Side-chain requirements of a helical minibinder against the shell protein BMC-H

A binder at this site on BMC-H, a bacterial microcompartment shell protein from Verrucomicrobiota, faces several kinds of chemistry at once. A helix mixes aliphatic side chains with acidic ones, and the neighbouring strands present a tryptophan, lysines and polar backbone groups. The problem is to cover the nonpolar surface without leaving charges or hydrogen-bonding groups cut off from water and unpaired.

The target sequence is: MIECKGLISLMEASDTALKSADVKMSGWTKIGAGYVTGFFLGDVAAVKAGIEAGADAGNKIGEVIAVQVIPRPHDDLSQLGSWIN

The starting design, a minibinder of 85 residues, is: SLMARLVARSFDAMPRAMVSMLRVNFGISRRDARRYSRRFIRRAKARYRRAMRGASEAQAEDILTDVLAERTQATYREVRADLAQ

Here is the predicted structure of the unmutated complex.
Amino acid sequence: MIECKGLISLMEASDTALKSADVKMSGWTKIGAGYVTGFFLGDVAAVKAGIEAGADAGNKIGEVIAVQVIPRPHDDLSQLGSWIN
Amino acid sequence: SLMARLVARSFDAMPRAMVSMLRVNFGISRRDARRYSRRFIRRAKARYRRAMRGASEAQAEDILTDVLAERTQATYREVRADLAQ
């Protein structure tokens, strides 16, 4: 996932991630106080590469707050409802 | 202005993200996802223009975020309704 201050940096980060690696975007949400989060799916290596490229691009035009890769999404996130976070 | 260009950039980036999210969440074809994404963008831009009436440039990113969040959910509702038929 990529957390940003504001949607403008998230959209840039997401677009770059989707272009740069074999990943898909599963969703995005407002988390409050102007912060937003985007969620990405793919192989761990692909997600790591996409999130790194995306965070670099997002930081050039705004503020990327946090990035996180989930290495073993076995349970609740496997098929359904993964965009709620 | 810089903010106006950044908002326009976000609208340019959103179609790729929306196609990805629609395909992940609903399993529809790329062609169908593109059709929904074009409608989403047209309606989001129209809603953003209306919401910006009387607003300052300082409010633009928050307004963009609210508009895109609402239009994302509206698009999901449209897809769900169409698939139920």
């Amino acid at each position: 996932m990529i957390e940003c201050k504001g949607l403008i940096s998230l959209m840039e980060a997401s677009d770059t991630a989707l272009k740069s690696a074999d990943v898909k975007m599963s969703g995005w949400t407002k988390i409050g106080a102007g912060y937003v989060t985007g969620f990405f799916l793919g192989d761990v290596a692909a997600v790591k590469a996409g999130i790194e490229a995306g965070a670099d691009a997002g930081n050039k035009i705004g503020e990327v707050i946090a990035v996180q890769v989930i290495p073993r999404p076995h349970d609740d996130l496997s098929q359904l409802g993964s965009w709620i976070n | 202005s810089l903010m106006a260009r950044l908002v326009a950039r976000s609208f340019d980036a959103m179609p790729r993200a929306m196609v990805s999210m629609l395909r992940v969440n609903f399993g529809i074809s790329r062609r169908d996802a593109r059709r929904y994404s074009r409608r989403f963008i047209r309606r989001a831009k129209a809603r953003y223009r209306r919401a910006m009436r009387g607003a300052s440039e300082a409010q633009a990113e928050d307004i963009l975020t609210d508009v895109l969040a609402e239009r994302t959910q509206a698009t999901y509702r449209e897809v769900r309704a169409d698939l139920a038929q």

Nothing here is measured in an assay; all structures and effects on binding are a model's predictions.

The starting design meets the target with two helices. On helix 1, R9 and R16 form salt bridges with target E12 and D15, M14 lies against target M11 and W28, and S20, M21 and N25 hydrogen-bond to the target backbone at M25 and S26. Helix 3 covers target L7 and W28 and pairs its D66 with target K30. Each mutant is made from the best design so far, and edits always refer to binder positions.

1. Owing to L68->G, the complex is predicted to weaken greatly. In the starting design this helix 3 leucine rests against target L7 and W28, whereas the mutant cannot be placed reliably on the target. Glycine removes the nonpolar side chain and also favours helices poorly, so both the interface and the fold may suffer.

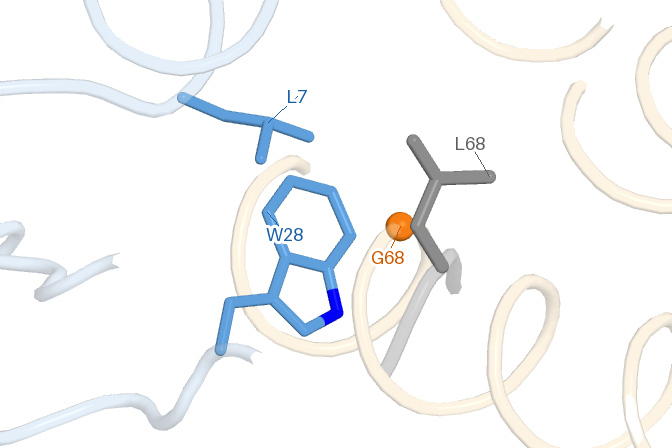
Binder edit L68->G beside target L7 and W28, with the old side chain in gray, the new one in orange and target residues in blue. In every panel, a dashed line is a polar contact in that particular model; some don't hold up in repeat predictions, and the text doesn't count them.

2. The predicted effect of L68->V on binding is strongly negative. Again no dependable binding arrangement emerges, although valine is nonpolar. It is shorter than leucine and branches next to the backbone, which suggests that this position needs leucine's reach toward target L7 and W28, its ease in a helix, or both.

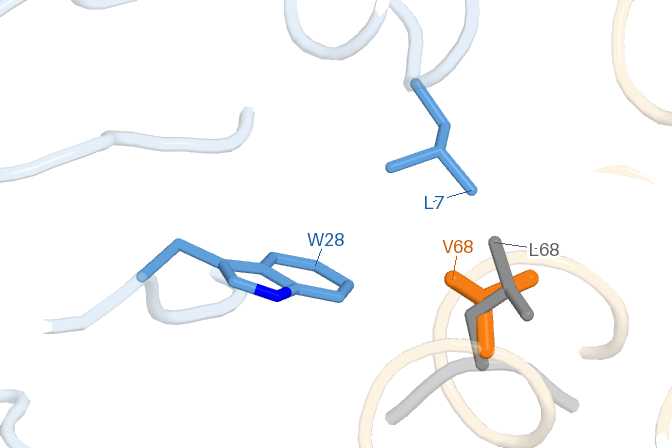
Binder edit L68->V with target L7 and W28.

3. The M14->E mutant looks like a step backward in the model. The helix 1 methionine touches both target M11 and W28, while glutamate keeps only the contact with M11. The likely costs are less cover for the tryptophan and a carboxylate placed in nonpolar surroundings.

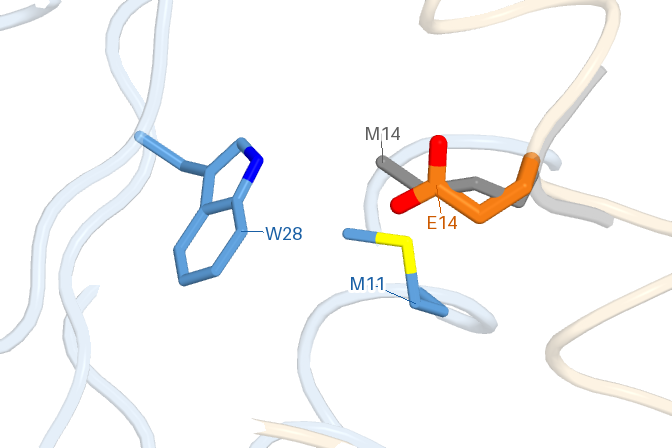
Binder edit M14->E with target M11 and W28.

4. If V7->D/Y76->A is made, binding is expected to be poorer. Binder V7, on helix 1, only grazes target I8, and aspartate makes no lasting contact there. On helix 3, Y76 brushes target S26, whereas alanine meets target I84. These small contact changes do not explain the loss, and neither edit can be blamed alone.

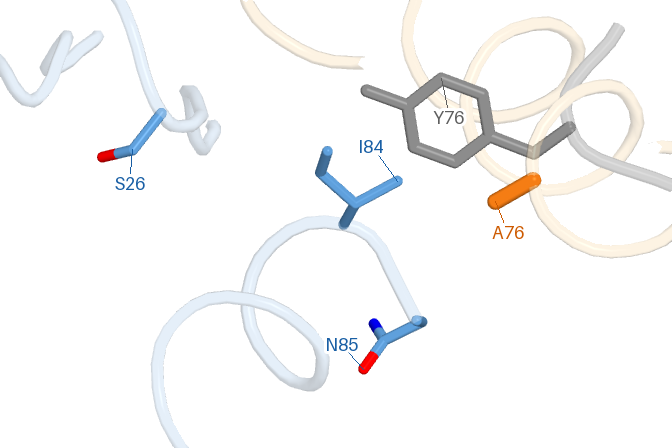
Binder edit Y76->A with target S26, I84 and N85.

5. Relative to the best design so far, R9->G/A69->K is computed to be far worse. The mutant has no well-defined position on the target. Glycine cannot make the helix 1 salt bridge to target E12, and lysine puts a long charged chain where a helix 3 methyl group sits against target W28. Either edit could be responsible.

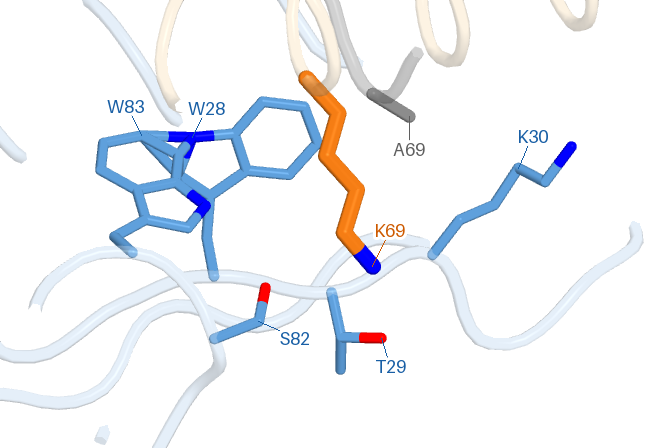
Binder edit A69->K with target W28, T29, K30, S82 and W83.

6. With A13->V/M21->I, the binder is predicted to underperform the best design so far by a wide margin. Binder A13 touches target M11 and D15, whereas valine meets I8, M11 and E12. Binder M21 runs along target M25 to W28 and makes a backbone hydrogen bond with M25; isoleucine loses that bond and contacts target M25 and I84. The whole binder shifts: its L6 and S10 leave target I8 and M11, and its R16 replaces R9 as the partner of target E12. Two β-branched residues may fit this face of helix 1 poorly, though their effects cannot be separated.

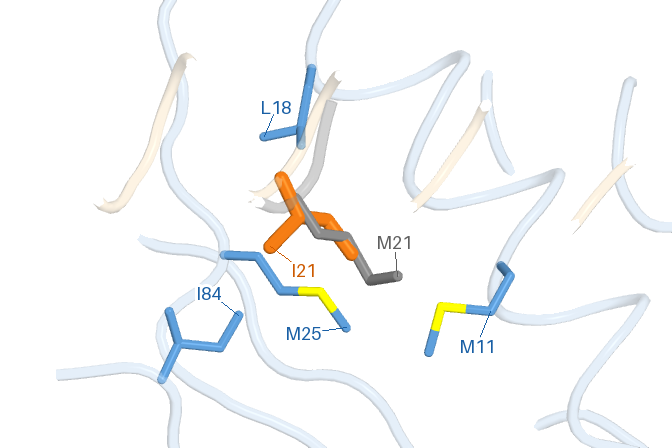
Binder edit M21->I with target M11, L18, M25 and I84, the old binder laid onto the new pose.

7. Owing to A69->V, the modelled complex weakens sharply. Valine still touches target W28, but binder T65 loses its contact with that ring, and binder Y76 gains one with target I84. The contacts change little for so large a loss; plausibly, helix 3 sits too close to the tryptophan to accept a bulkier residue. The starting design remains the best design so far.

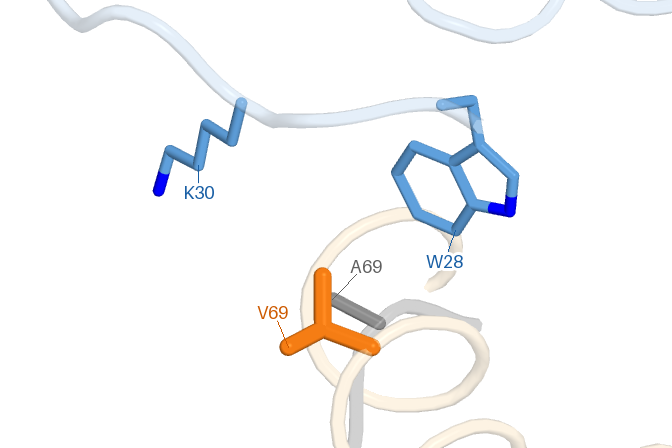
Binder edit A69->V with target W28 and K30.

8. The effect of A17->L/R23->Q on predicted binding is positive. Alanine 17, on helix 1, scarcely reaches target L18 and M25, whereas leucine settles among target M11, S14, L18 and M25. Nearby, binder A13 and R16 give up contacts with target M11 and L18, respectively. Binder position 23 has no persistent contact before or after. Filling a largely nonpolar hollow between the target's helix and strand is a reasonable explanation, although the leucine is not tested alone. Both edits are carried forward.

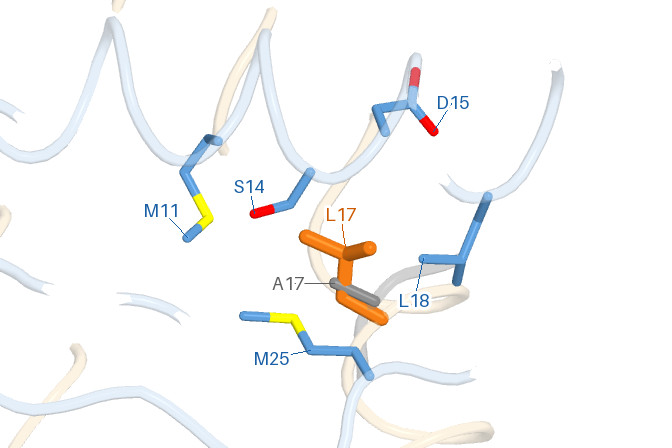
Binder edit A17->L with target M11, S14, D15, L18 and M25.

9. The L17->Y mutant looks like a setback for predicted binding. Tyrosine keeps the leucine's neighbours and adds hydrogen bonds to the target backbone at M11 and D15. However, binder M21 loses its backbone bond with target M25, and binder A13 leaves target D15. The larger ring may wedge helix 1 away from the surface, costing more than its new bonds return. Leucine is retained.

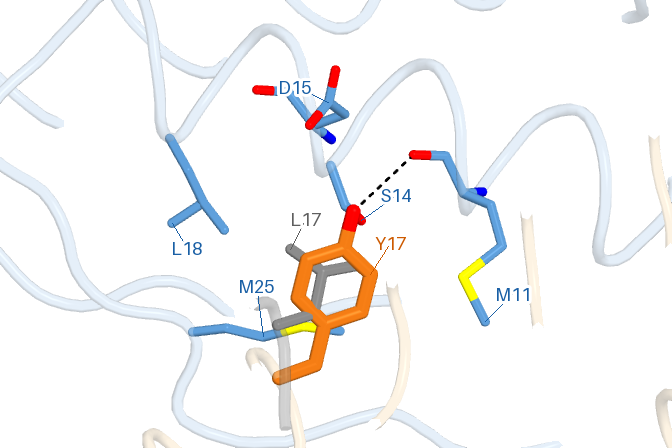
Binder edit L17->Y with target M11, S14, D15, L18 and M25.

10. If R80->H is made, binding is expected to be comparable. The arginine, near the end of helix 3, leans on target I84, while histidine finds no regular partner. That peripheral contact appears to contribute little, and the edit is not kept.

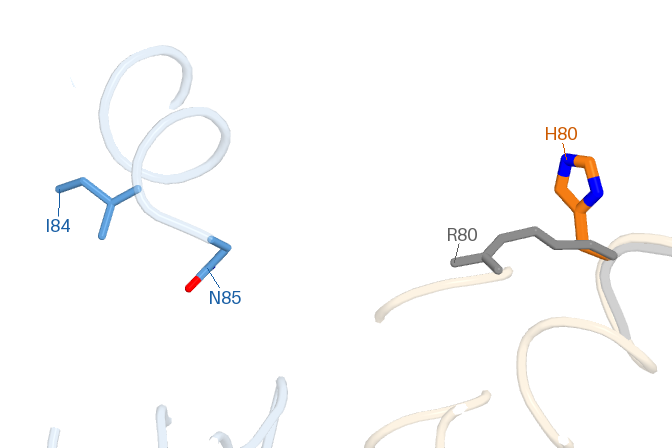
Binder edit R80->H with target I84 and N85.

11. Set against the best design so far, L6->W/L17->Y is computed to be much worse. The two helix 1 leucines cover target I8 and the hollow around target M11 and M25, and with both replaced the model finds no convincing complex. Tyrosine alone does less harm in mutant 9, so tryptophan seems to add a penalty in this setting, perhaps by crowding target I8.

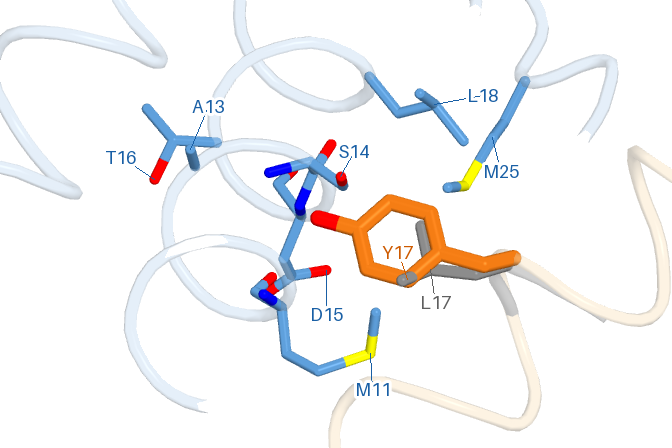
Binder edit L17->Y near target M11, S14, D15, L18 and M25, the mutant laid onto the earlier design's pose.

12. With Y76->V, the binder is predicted to perform like the best design so far. The tyrosine only skims target S26 and W83. Valine makes fuller contact with W83, which binder M21 and T72 now also touch. Added contact at this edge brings no evident benefit, and tyrosine stays.

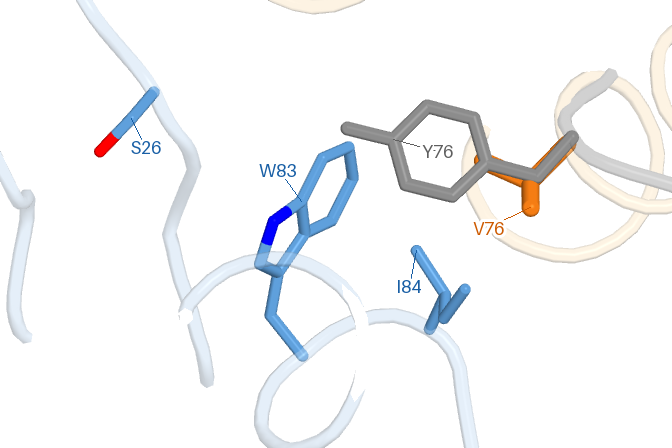
Binder edit Y76->V with target S26, W83 and I84.

13. Owing to N25->R, the complex is predicted to strengthen. This helix 1 position keeps its hydrogen bond to the backbone of target S26, and the longer arginine also reaches N85 in the target's terminal loop. A longer hydrogen-bond donor may span this gap more comfortably, though the value of the loop contact itself is uncertain. The edit is carried forward.

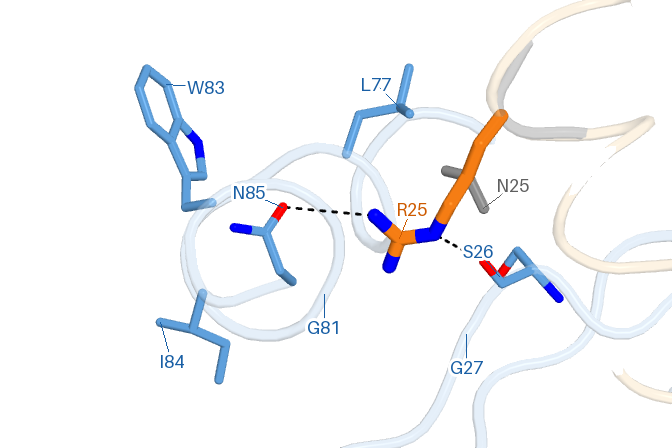
Binder edit N25->R with target S26, G27, W83, I84 and N85.

14. The computed effect of M21->N/V24->D on binding is strongly negative. Asparagine 21 makes only glancing contact with target M25, S26 and G27, losing both the methionine's reach to target W28 and the backbone hydrogen bond. Aspartate 24 keeps the valine's contact with target S26 but loses target K24, despite their opposite charges. Binder M3 also leaves target I8. This strand appears to prefer nonpolar cover, although the share of each edit is unknown.

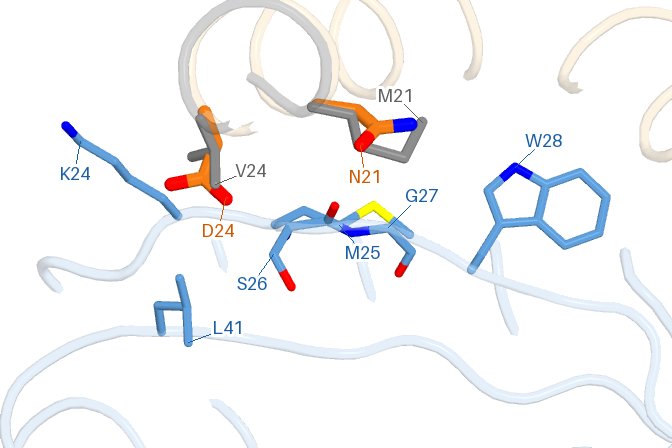
Binder edits M21->N/V24->D with target K24, M25, S26, G27, W28 and L41.

15. The P15->G mutant looks like an improvement in the model. Neither residue has sustained contact with the target, but binder A13 regains target M11 while binder T65 loses target L7. The contacts offer no clear explanation. Proline lacks a backbone amide hydrogen and distorts helices, so its removal may let helix 1 seat better, even with glycine in its place. The edit is carried forward.

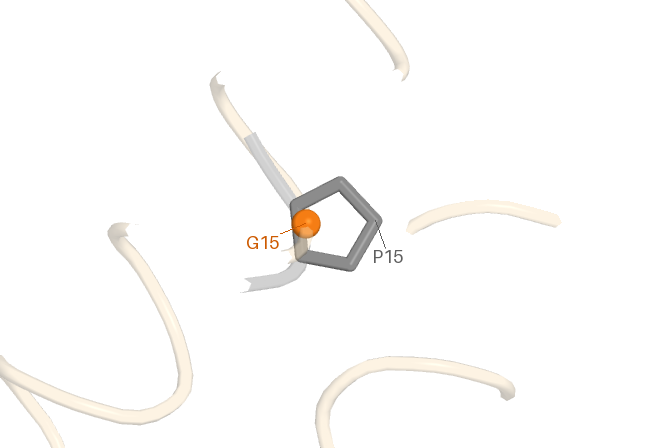
Binder edit P15->G, with no target residue close enough to be drawn.

16. If R25->Q/T72->Q is made, predicted binding is about the same. In the best design so far, R25 hydrogen-bonds to the target backbone at S26 and I84, and glutamine keeps only the bond to S26. On helix 3, Q72 preserves the threonine's hydrogen bond to target W28. Binder R16, V24 and T65 gain contacts with target K19, L41 and L7, respectively, while binder L68 loses target W28. These changes may offset one another, and neither edit is kept.

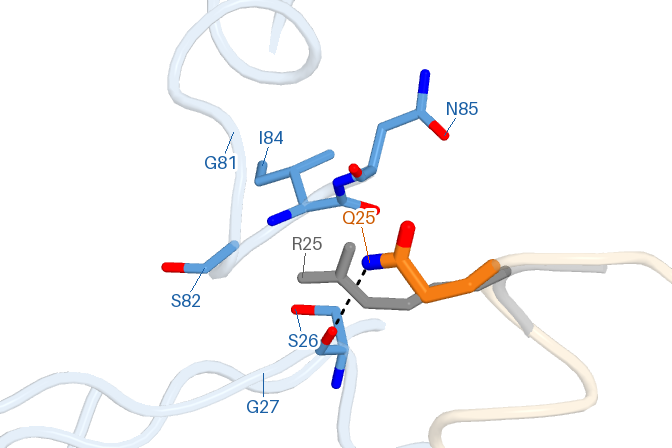
Binder edit R25->Q with target S26, G27, I84 and N85.

The best design overall is mutant 15, which carries P15->G/A17->L/R23->Q/N25->R. It is predicted to bind far better than the starting design, and its interface is modelled with confidence.

Its sequence is: SLMARLVARSFDAMGRLMVSMLQVRFGISRRDARRYSRRFIRRAKARYRRAMRGASEAQAEDILTDVLAERTQATYREVRADLAQ

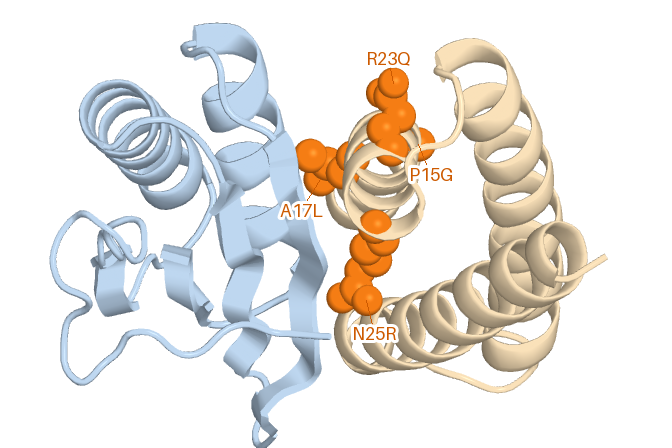
The whole final complex, with the target in pale blue, the binder in pale orange and the side chains that differ from the start as orange spheres.

For this target, the predictions favour a nonpolar core of closely matched sizes. On binder helix 1, that means leucine at 17 between target M11, L18 and M25, methionine at 14 against target M11 and W28, and methionine at 21 with valine at 24 along the strand. On helix 3, it means leucine at 68 over target L7 and W28, and a residue as small as alanine at 69.

Around this core, the favoured design keeps salt bridges from binder R9, R16 and D66 to target E12, D15 and K30, and hydrogen bonds from binder S20, M21 and E61 to the target backbone. The predictions also favour a long hydrogen-bond donor at binder position 25 and glycine over proline at 15, while 76 and 80 appear more tolerant. They disfavour shortening binder L68, enlarging A69, charging position 14 or placing a ring as large as tyrosine at 17. On the evidence of paired edits only, they also disfavour tryptophan at 6, β-branched residues at 13 and 21, and short polar side chains at 21 and 24.